# Redesigning a Minibinder for SixA

Our target is the phosphohistidine phosphatase SixA from Ahrensia sp. R2A130.

Target sequence: MTMKTLFILRHAKSSWAQPGVADIERPLNGRGRKQCEMLQSWMQQQGIAPARVVASISARTRETVARIAPALGEASIDYVEAIYAGSVDTYLSEIWATKVESLLLVGHNPTCDELVRYLATPGSLEATTLAVQGYPTSALSILKFDGAWSALGRSSAELTNFVTAKSLETT

Starting binder: MDRPLTEREQRVLRLILDRMVRDDPSLAFFRRYAEGGPTIGSLREFAAEVRANRRARRHSDLARALFLIVERRAAAQ

In silico complex, binder last:
């Protein structure tokens, strides 16, 4: 089997901007911590354990990764400065360099939204859901594709799941 | 062919309706399309009415996309 899996996660909800706190240092808020708890529980139930994690260096993404760590098992985790302010091309560069069968990328909007819309084959209920509601905090996309990571491009992966905190609250 | 929408299909229809009404509360009457067990036929009518309504027209691509997805899914069964 040559099927590869790409997970795209937008960091959980962060605190509001505060005097004296740089954007990169804004932490998760209470809602964001709850989002992480629901997400990691769901990931464990589904048996989701990516082999590699690439995440932004921001406090809110580091905390998101730390709080979902029970689901991540023995994944290698790399914090990459370029992901903090990166474009879709920046995210793709990290994706194309992947050497294992599964990657979780933890990043920011609008880039998470733009990236998944770019990669996903059209014509699914999941792609339509994304188009309607956007990419809220803690949303997780699961994309599956055949072939080399370096061949991943426009409409080249199947969006098999688009999971939001709201969708998890109704289970 | 006038099969009912599945639960997943109905969920997406409700998301579209929620966005339409959030953008313009005067469009709330469109929620009738999510009531009474929507079917492929009623979804076709929904997409047509959205395209025809000057205030709703900016949502016509989403409404049409859902209809085409549902139609294709039904043909594959």
């Amino acid at each position: 089997m040559t099927m590869k899996t790409l997970f795209i996660l937008r960091h959980a909800k962060s605190s509001w901007a505060q005097p004296g706190v740089a954007d990169i240092e804004r932490p998760l808020n209470g809602r964001g911590r709850k989002q992480c708890e629901m997400l990691q529980s769901w990931m464990q139930q589904q048996g989701i354990a990516p082999a590699r994690v690439v995440a932004s260096i921001s406090a809110r993404t580091r905390e998101t990764v730390a709080r979902i760590a029970p689901a991540l098992g023995e994944a290698s985790i790399d914090y990459v400065e370029a992901i903090y302010a990166g474009s879709v091309d920046t995210y793709l560069s990290e994706i194309w360099a992947t050497k294992v069968e599964s990657l979780l990328l933890v990043g920011h909007n609008p880039t998470c939204d733009e990236l998944v819309r770019y990669l996903a084959t059209p014509g699914s209920l999941e792609a339509t859901t994304l188009a309607v509601q956007g990419y809220p905090t803690s949303a997780l996309s699961i994309l599956k594709f055949d072939g080399a990571w370096s061949a991943l491009g426009r409409s080249s992966a199947e969006l098999t799941n688009f999971v939001t905190a709201k969708s998890l609250e109704t289970t | 062919m006038d099969r009912p929408l599945t639960e997943r299909e109905q969920r997406v229809l409700r998301l579209i309706l929620d966005r339409m009404v959030r953008d313009d509360p005067s469009l709330a009457f469109f929620r009738r399309y999510a009531e009474g067990g929507p079917t492929i036929g009623s979804l076709r009518e929904f997409a047509a009415e959205v395209r025809a309504n000057r205030r709703a027209r900016r949502h016509s691509d989403l409404a049409r996309a859902l209809f085409l997805i549902v139609e294709r899914r039904a043909a594959a069964q």

Every structure and binding effect here is a prediction from computer-generated models, and none is measured.

## R8Y and V12W

We begin with a pair of binder substitutions, R8Y and V12W. R8, in a loop, rests against the target's L125 and forms a salt bridge with its E126. V12, in helix 1, touches the target's L125 and T128.

Of the two designs, the starting one is predicted to bind far better, making it our running best. The mutant has no reliable pose. Tyrosine gives up the positive charge and tryptophan may crowd the interface, but we cannot separate their effects.

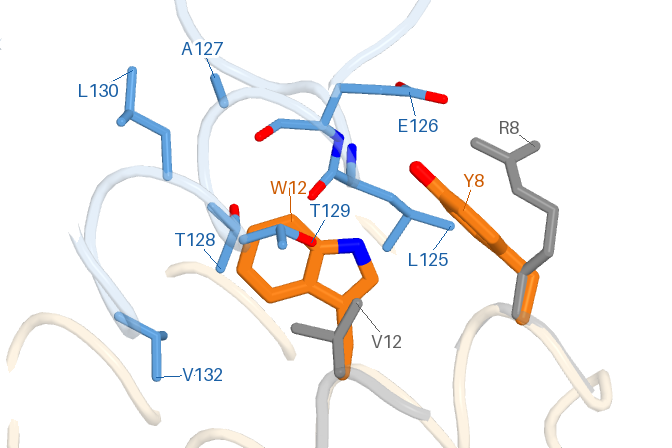
R8Y and V12W, overlaid on the earlier pose near target L125, E126 and T128, with old side chains gray, new ones orange and target residues blue. Throughout, dashed lines are the polar contacts of just the one model drawn; the description keeps to bonds found in a majority of the models.

## V12F

Now V12F changes only that valine, which lies against the target's L125 and T128.

Predicted binding with V12F worsens sharply, and the model finds no convincing placement. Phenylalanine is still hydrophobic, so the likely trouble is a ring too large for the space.

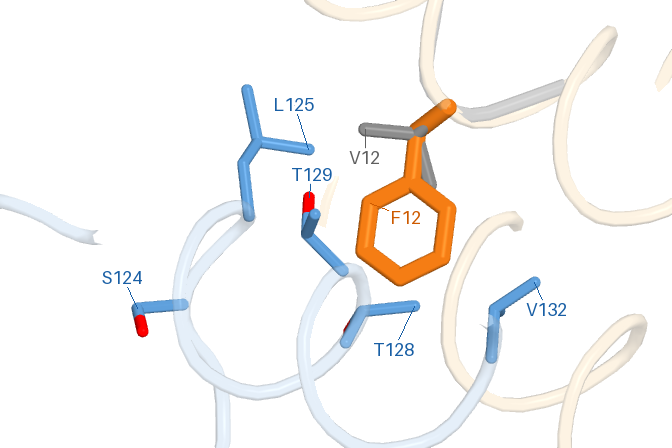
V12F, overlaid on the earlier pose beside target L125 and T128.

## R19L

Farther along helix 1, R19L replaces an arginine that hydrogen-bonds to the backbone of the target's V132.

Carrying R19L, the binder is probably much weaker than the running best. Its pose is uncertain, but a leucine side chain cannot donate a hydrogen bond, which may explain the loss.

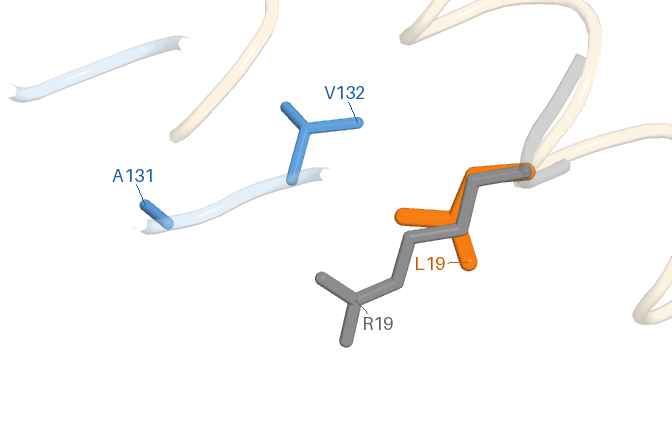
R19L beside target A131 and V132.

## E9D and L66V

This mutant shortens two side chains. The binder's E9, in helix 1, leans on the target's L125, while its L66, in helix 4, only grazes that leucine.

Introducing E9D and L66V greatly lowers the predicted affinity and leaves no trustworthy pose. Aspartate keeps the charge, so lost reach may matter, though either substitution could be responsible.

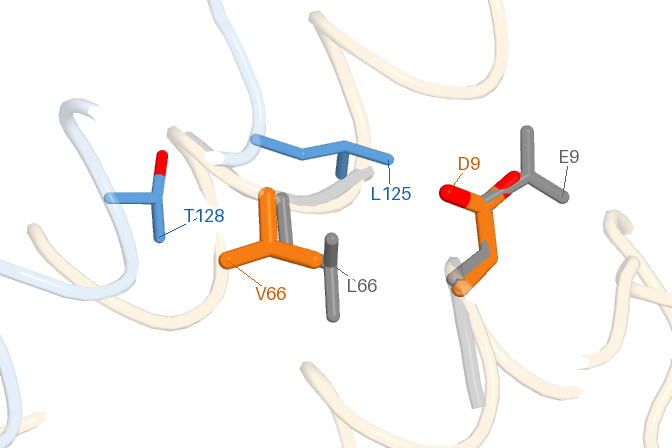
E9D and L66V, overlaid on the earlier pose near target L125 and T128.

## R19Y

With R19Y, we return to the arginine that bonds to the target's backbone at V132.

The computed effect on binding, judged against the running best, is a large reduction, with no dependable pose. Tyrosine can donate a hydrogen bond, but its rigid ring may put the hydroxyl in the wrong place.

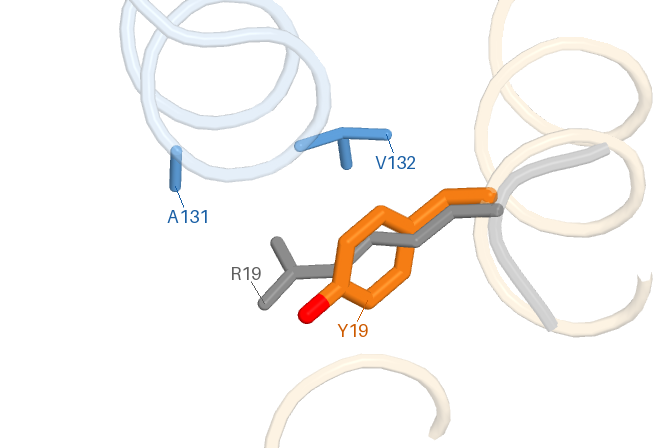
R19Y, overlaid on the earlier pose beside target A131 and V132.

## E9A

Next, E9A trims the glutamate lying against the target's L125 to a methyl group.

For this mutant, the predicted strength of binding shrinks dramatically, and the model cannot settle on a pose. Remember that glutamate has a nonpolar stem, which may cover the leucine in a way alanine cannot.

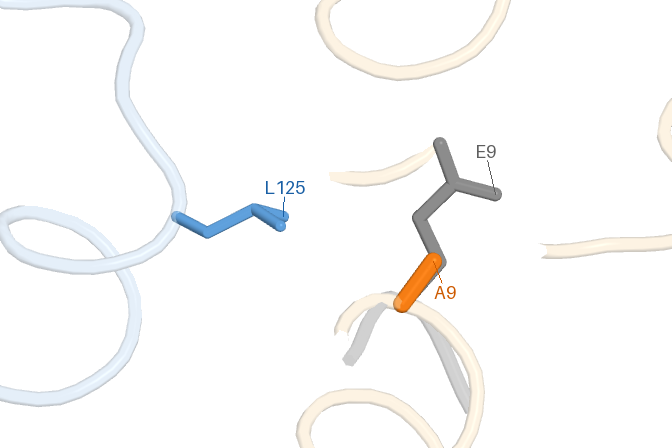
E9A beside target L125.

## A48R and I69V

Here we pair A48R with I69V. A48, in helix 3, makes no consistent contact with the target. I69, in helix 4, sits against the target's G123, S124 and L125.

Of the two designs, the mutant is predicted to bind better, so both substitutions enter the running best. V69 touches the same residues, and R48 has no regular partner on the target. Valine might fit more comfortably, or arginine might favor the binder's helix, but the contacts do not tell us which deserves credit.

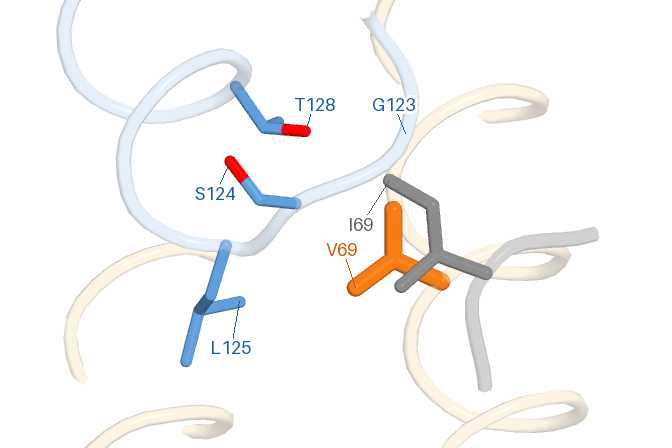
I69V beside target G123, S124, L125 and T128.

## L62F

Also in helix 4, L62F replaces a leucine that meets the target's A131 and V132.

Modelled binding with L62F improves, and this mutant becomes the running best. F62 keeps both partners, and its broad ring plausibly covers these small hydrophobic residues more fully. Elsewhere, the binder's D18 gains a salt bridge with the target's K166, while its R19 loses a hydrogen bond to the backbone of target A131. The benefit may therefore involve a wider adjustment of the interface.

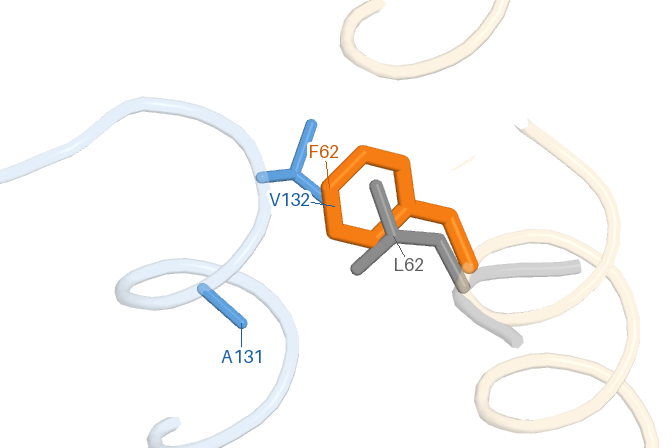
L62F beside target A131 and V132.

## F29P

F29P takes us to helix 2, where the phenylalanine has no lasting contact with the target.

Carrying F29P, the binder probably binds about as well as the running best, which we keep. P29 makes no steady contact either. The salt bridge between binder D18 and target K166 disappears, suggesting that it is not essential.

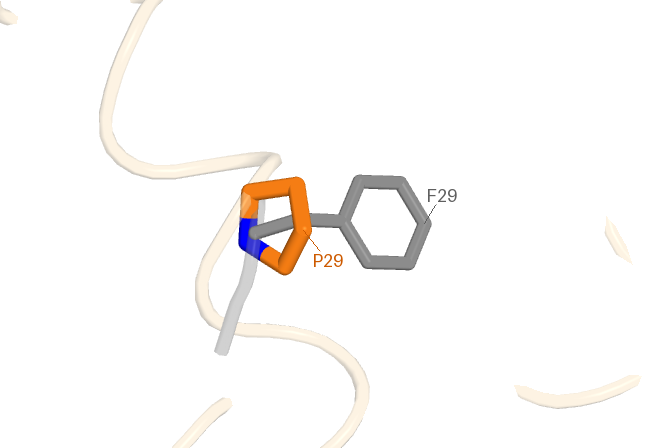
F29P, with no target residue near enough to be drawn.

## V12Q

Back in helix 1, V12Q replaces a valine that, in the running best, touches the target's L125.

Introducing V12Q steeply lowers the expected affinity, and no credible pose emerges. Glutamine is longer and polar. Taken with the aromatic replacements, this suggests a snug site suited to a small hydrophobic side chain.

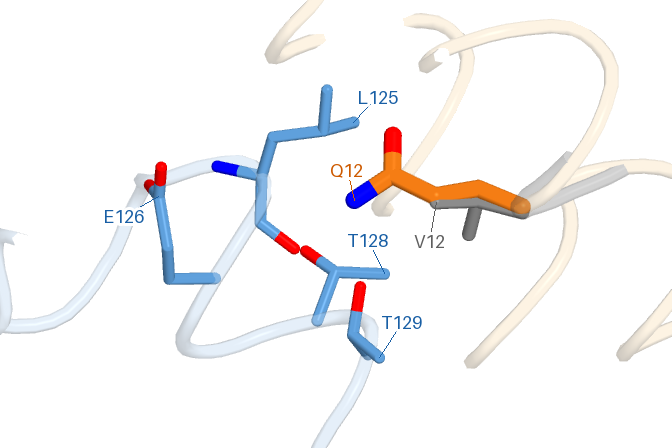
V12Q, overlaid on the earlier pose near target L125, E126, T128 and T129.

## E9V

E9V puts a branched hydrophobic residue where glutamate contacts the target's L125.

The predicted effect, relative to the running best, is a major reduction in binding. Yet V9 still touches L125, so contact alone is apparently not enough. Glutamate's length, charge or greater preference for helices may be what is missing.

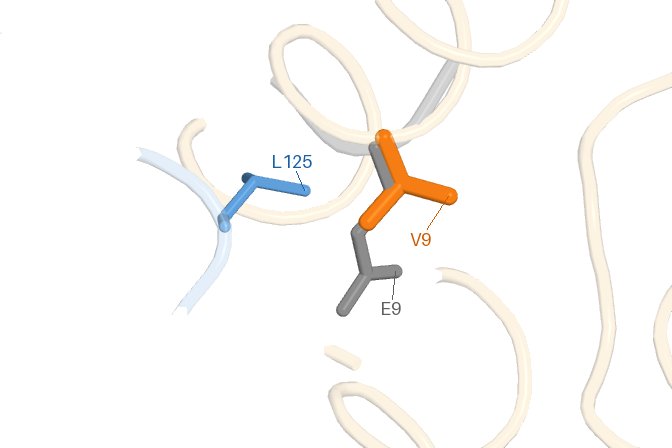
E9V beside target L125.

## E9S

With E9S, the same glutamate on the target's L125 gives way to a small polar residue.

For this mutant, the computed strength of binding falls a long way. S9 hardly reaches L125. Every replacement we have seen here is shorter than glutamate, which fits a need for reach, although a role for charge remains possible.

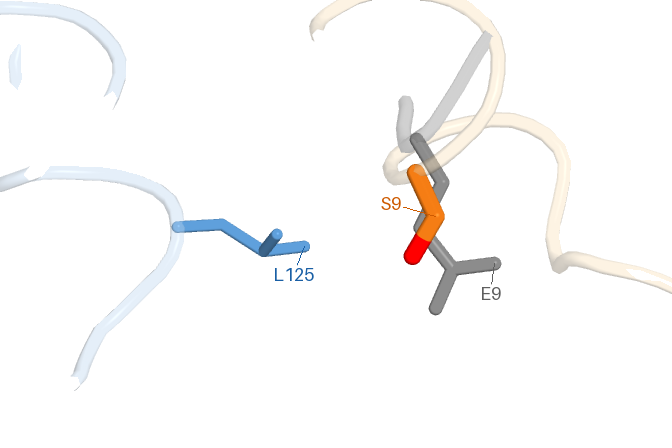
E9S beside target L125.

## L15A

L15A cuts back a helix 1 leucine that now rests on the target's Q133.

Between this mutant and the running best, the running best is the stronger predicted binder by a wide margin. A15 still contacts Q133, but presumably buries much less surface than leucine does.

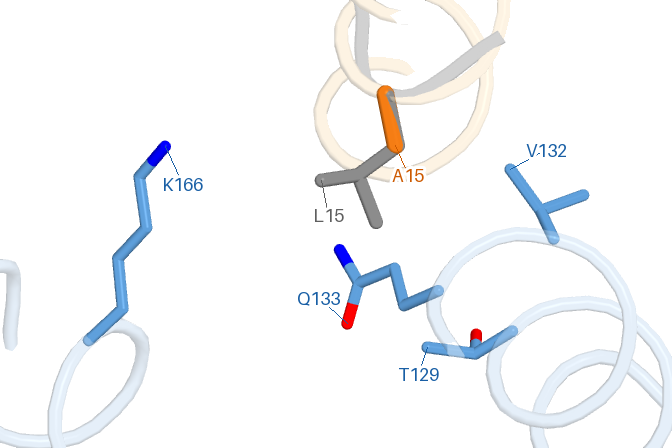
L15A near target T129, V132, Q133 and K166.

## R11W

Now consider R11W, early in helix 1, where the arginine has no regular contact with the target.

Predicted binding with R11W holds about level, and the running best stays. W11 does reach the target's K166 and T170. These added contacts may be too peripheral to bring a net benefit.

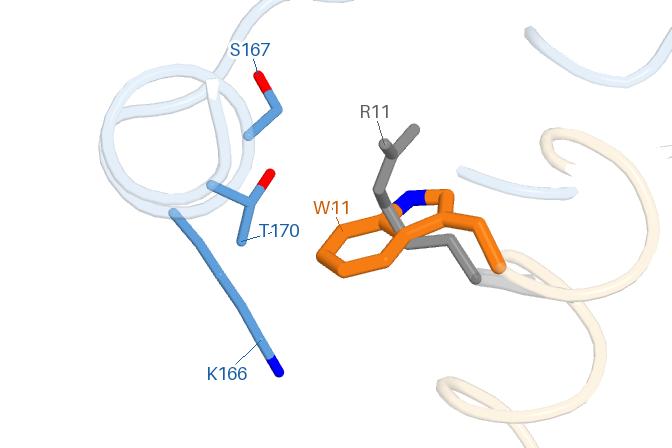
R11W near target K166, S167 and T170.

## R19N

R19N offers a short amide in place of the arginine bonded to the backbone of target V132.

Carrying R19N, the binder is probably weaker than the running best, though the drop is less severe than those with leucine or tyrosine. N19 preserves the hydrogen bond, which may soften the loss. Arginine's length or charge seems to add something more.

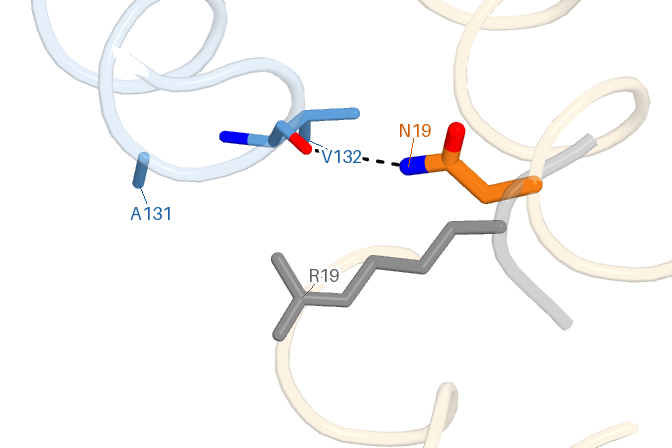
R19N beside target A131 and V132.

## R11P

R11P places proline in the first turn of helix 1, replacing the arginine that has no steady target partner.

Introducing R11P raises the predicted affinity, and this mutant becomes the running best. P11 makes no consistent target contact either, so contacts do not explain the gain. Proline is often tolerated at the start of a helix and might stiffen the backbone near the binder's R8 and E9.

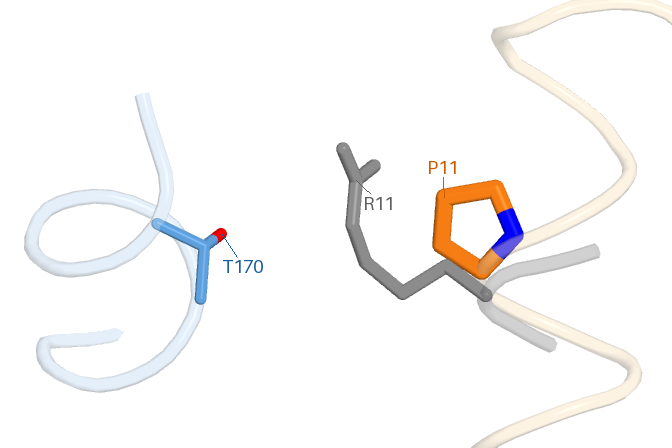
R11P near target T170.

## The resulting design and its lessons

The best design overall carries R11P, A48R, L62F and I69V. It is predicted to bind far better than the start, and its interface is modelled with confidence.

Final binder: MDRPLTEREQPVLRLILDRMVRDDPSLAFFRRYAEGGPTIGSLREFAREVRANRRARRHSDFARALFLVVERRAAAQ

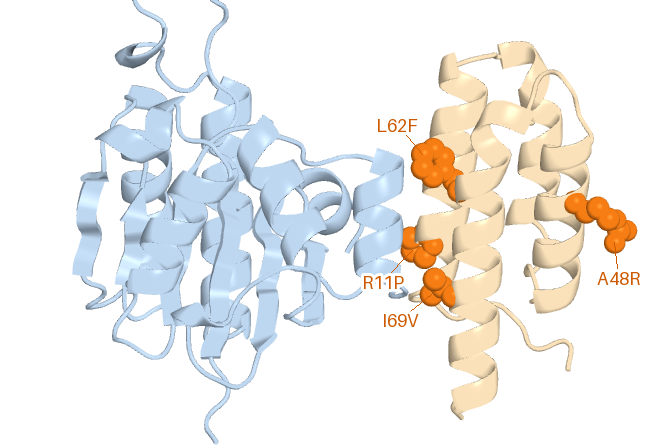
The final complex, with the target pale blue, the binder pale orange and side chains that differ from the start as orange spheres.

So what does this target want? The predictions favor a binder that surrounds the target's L125, here with R8, E9, V69 and R73, while R8 also pairs with target E126. They favor glutamate at binder position 9 over every shorter residue tried. At position 12 they favor a compact valine, even though it is not among the final model's steady contacts.

Around the target's A131, V132 and Q133, the predictions favor substantial hydrophobic side chains, with L15 and F62 working alongside the untested I16. They also favor arginine at binder position 19, donating a hydrogen bond to the target's backbone. The salt bridge from binder D18 to target K166 appears optional. Proline is favored at binder position 11, while R48 and V69 are supported only as a pair.

The changes to avoid, on these predictions, are bulky or polar residues at binder position 12, shorter side chains at 9 and 15, and giving up the arginine at 19.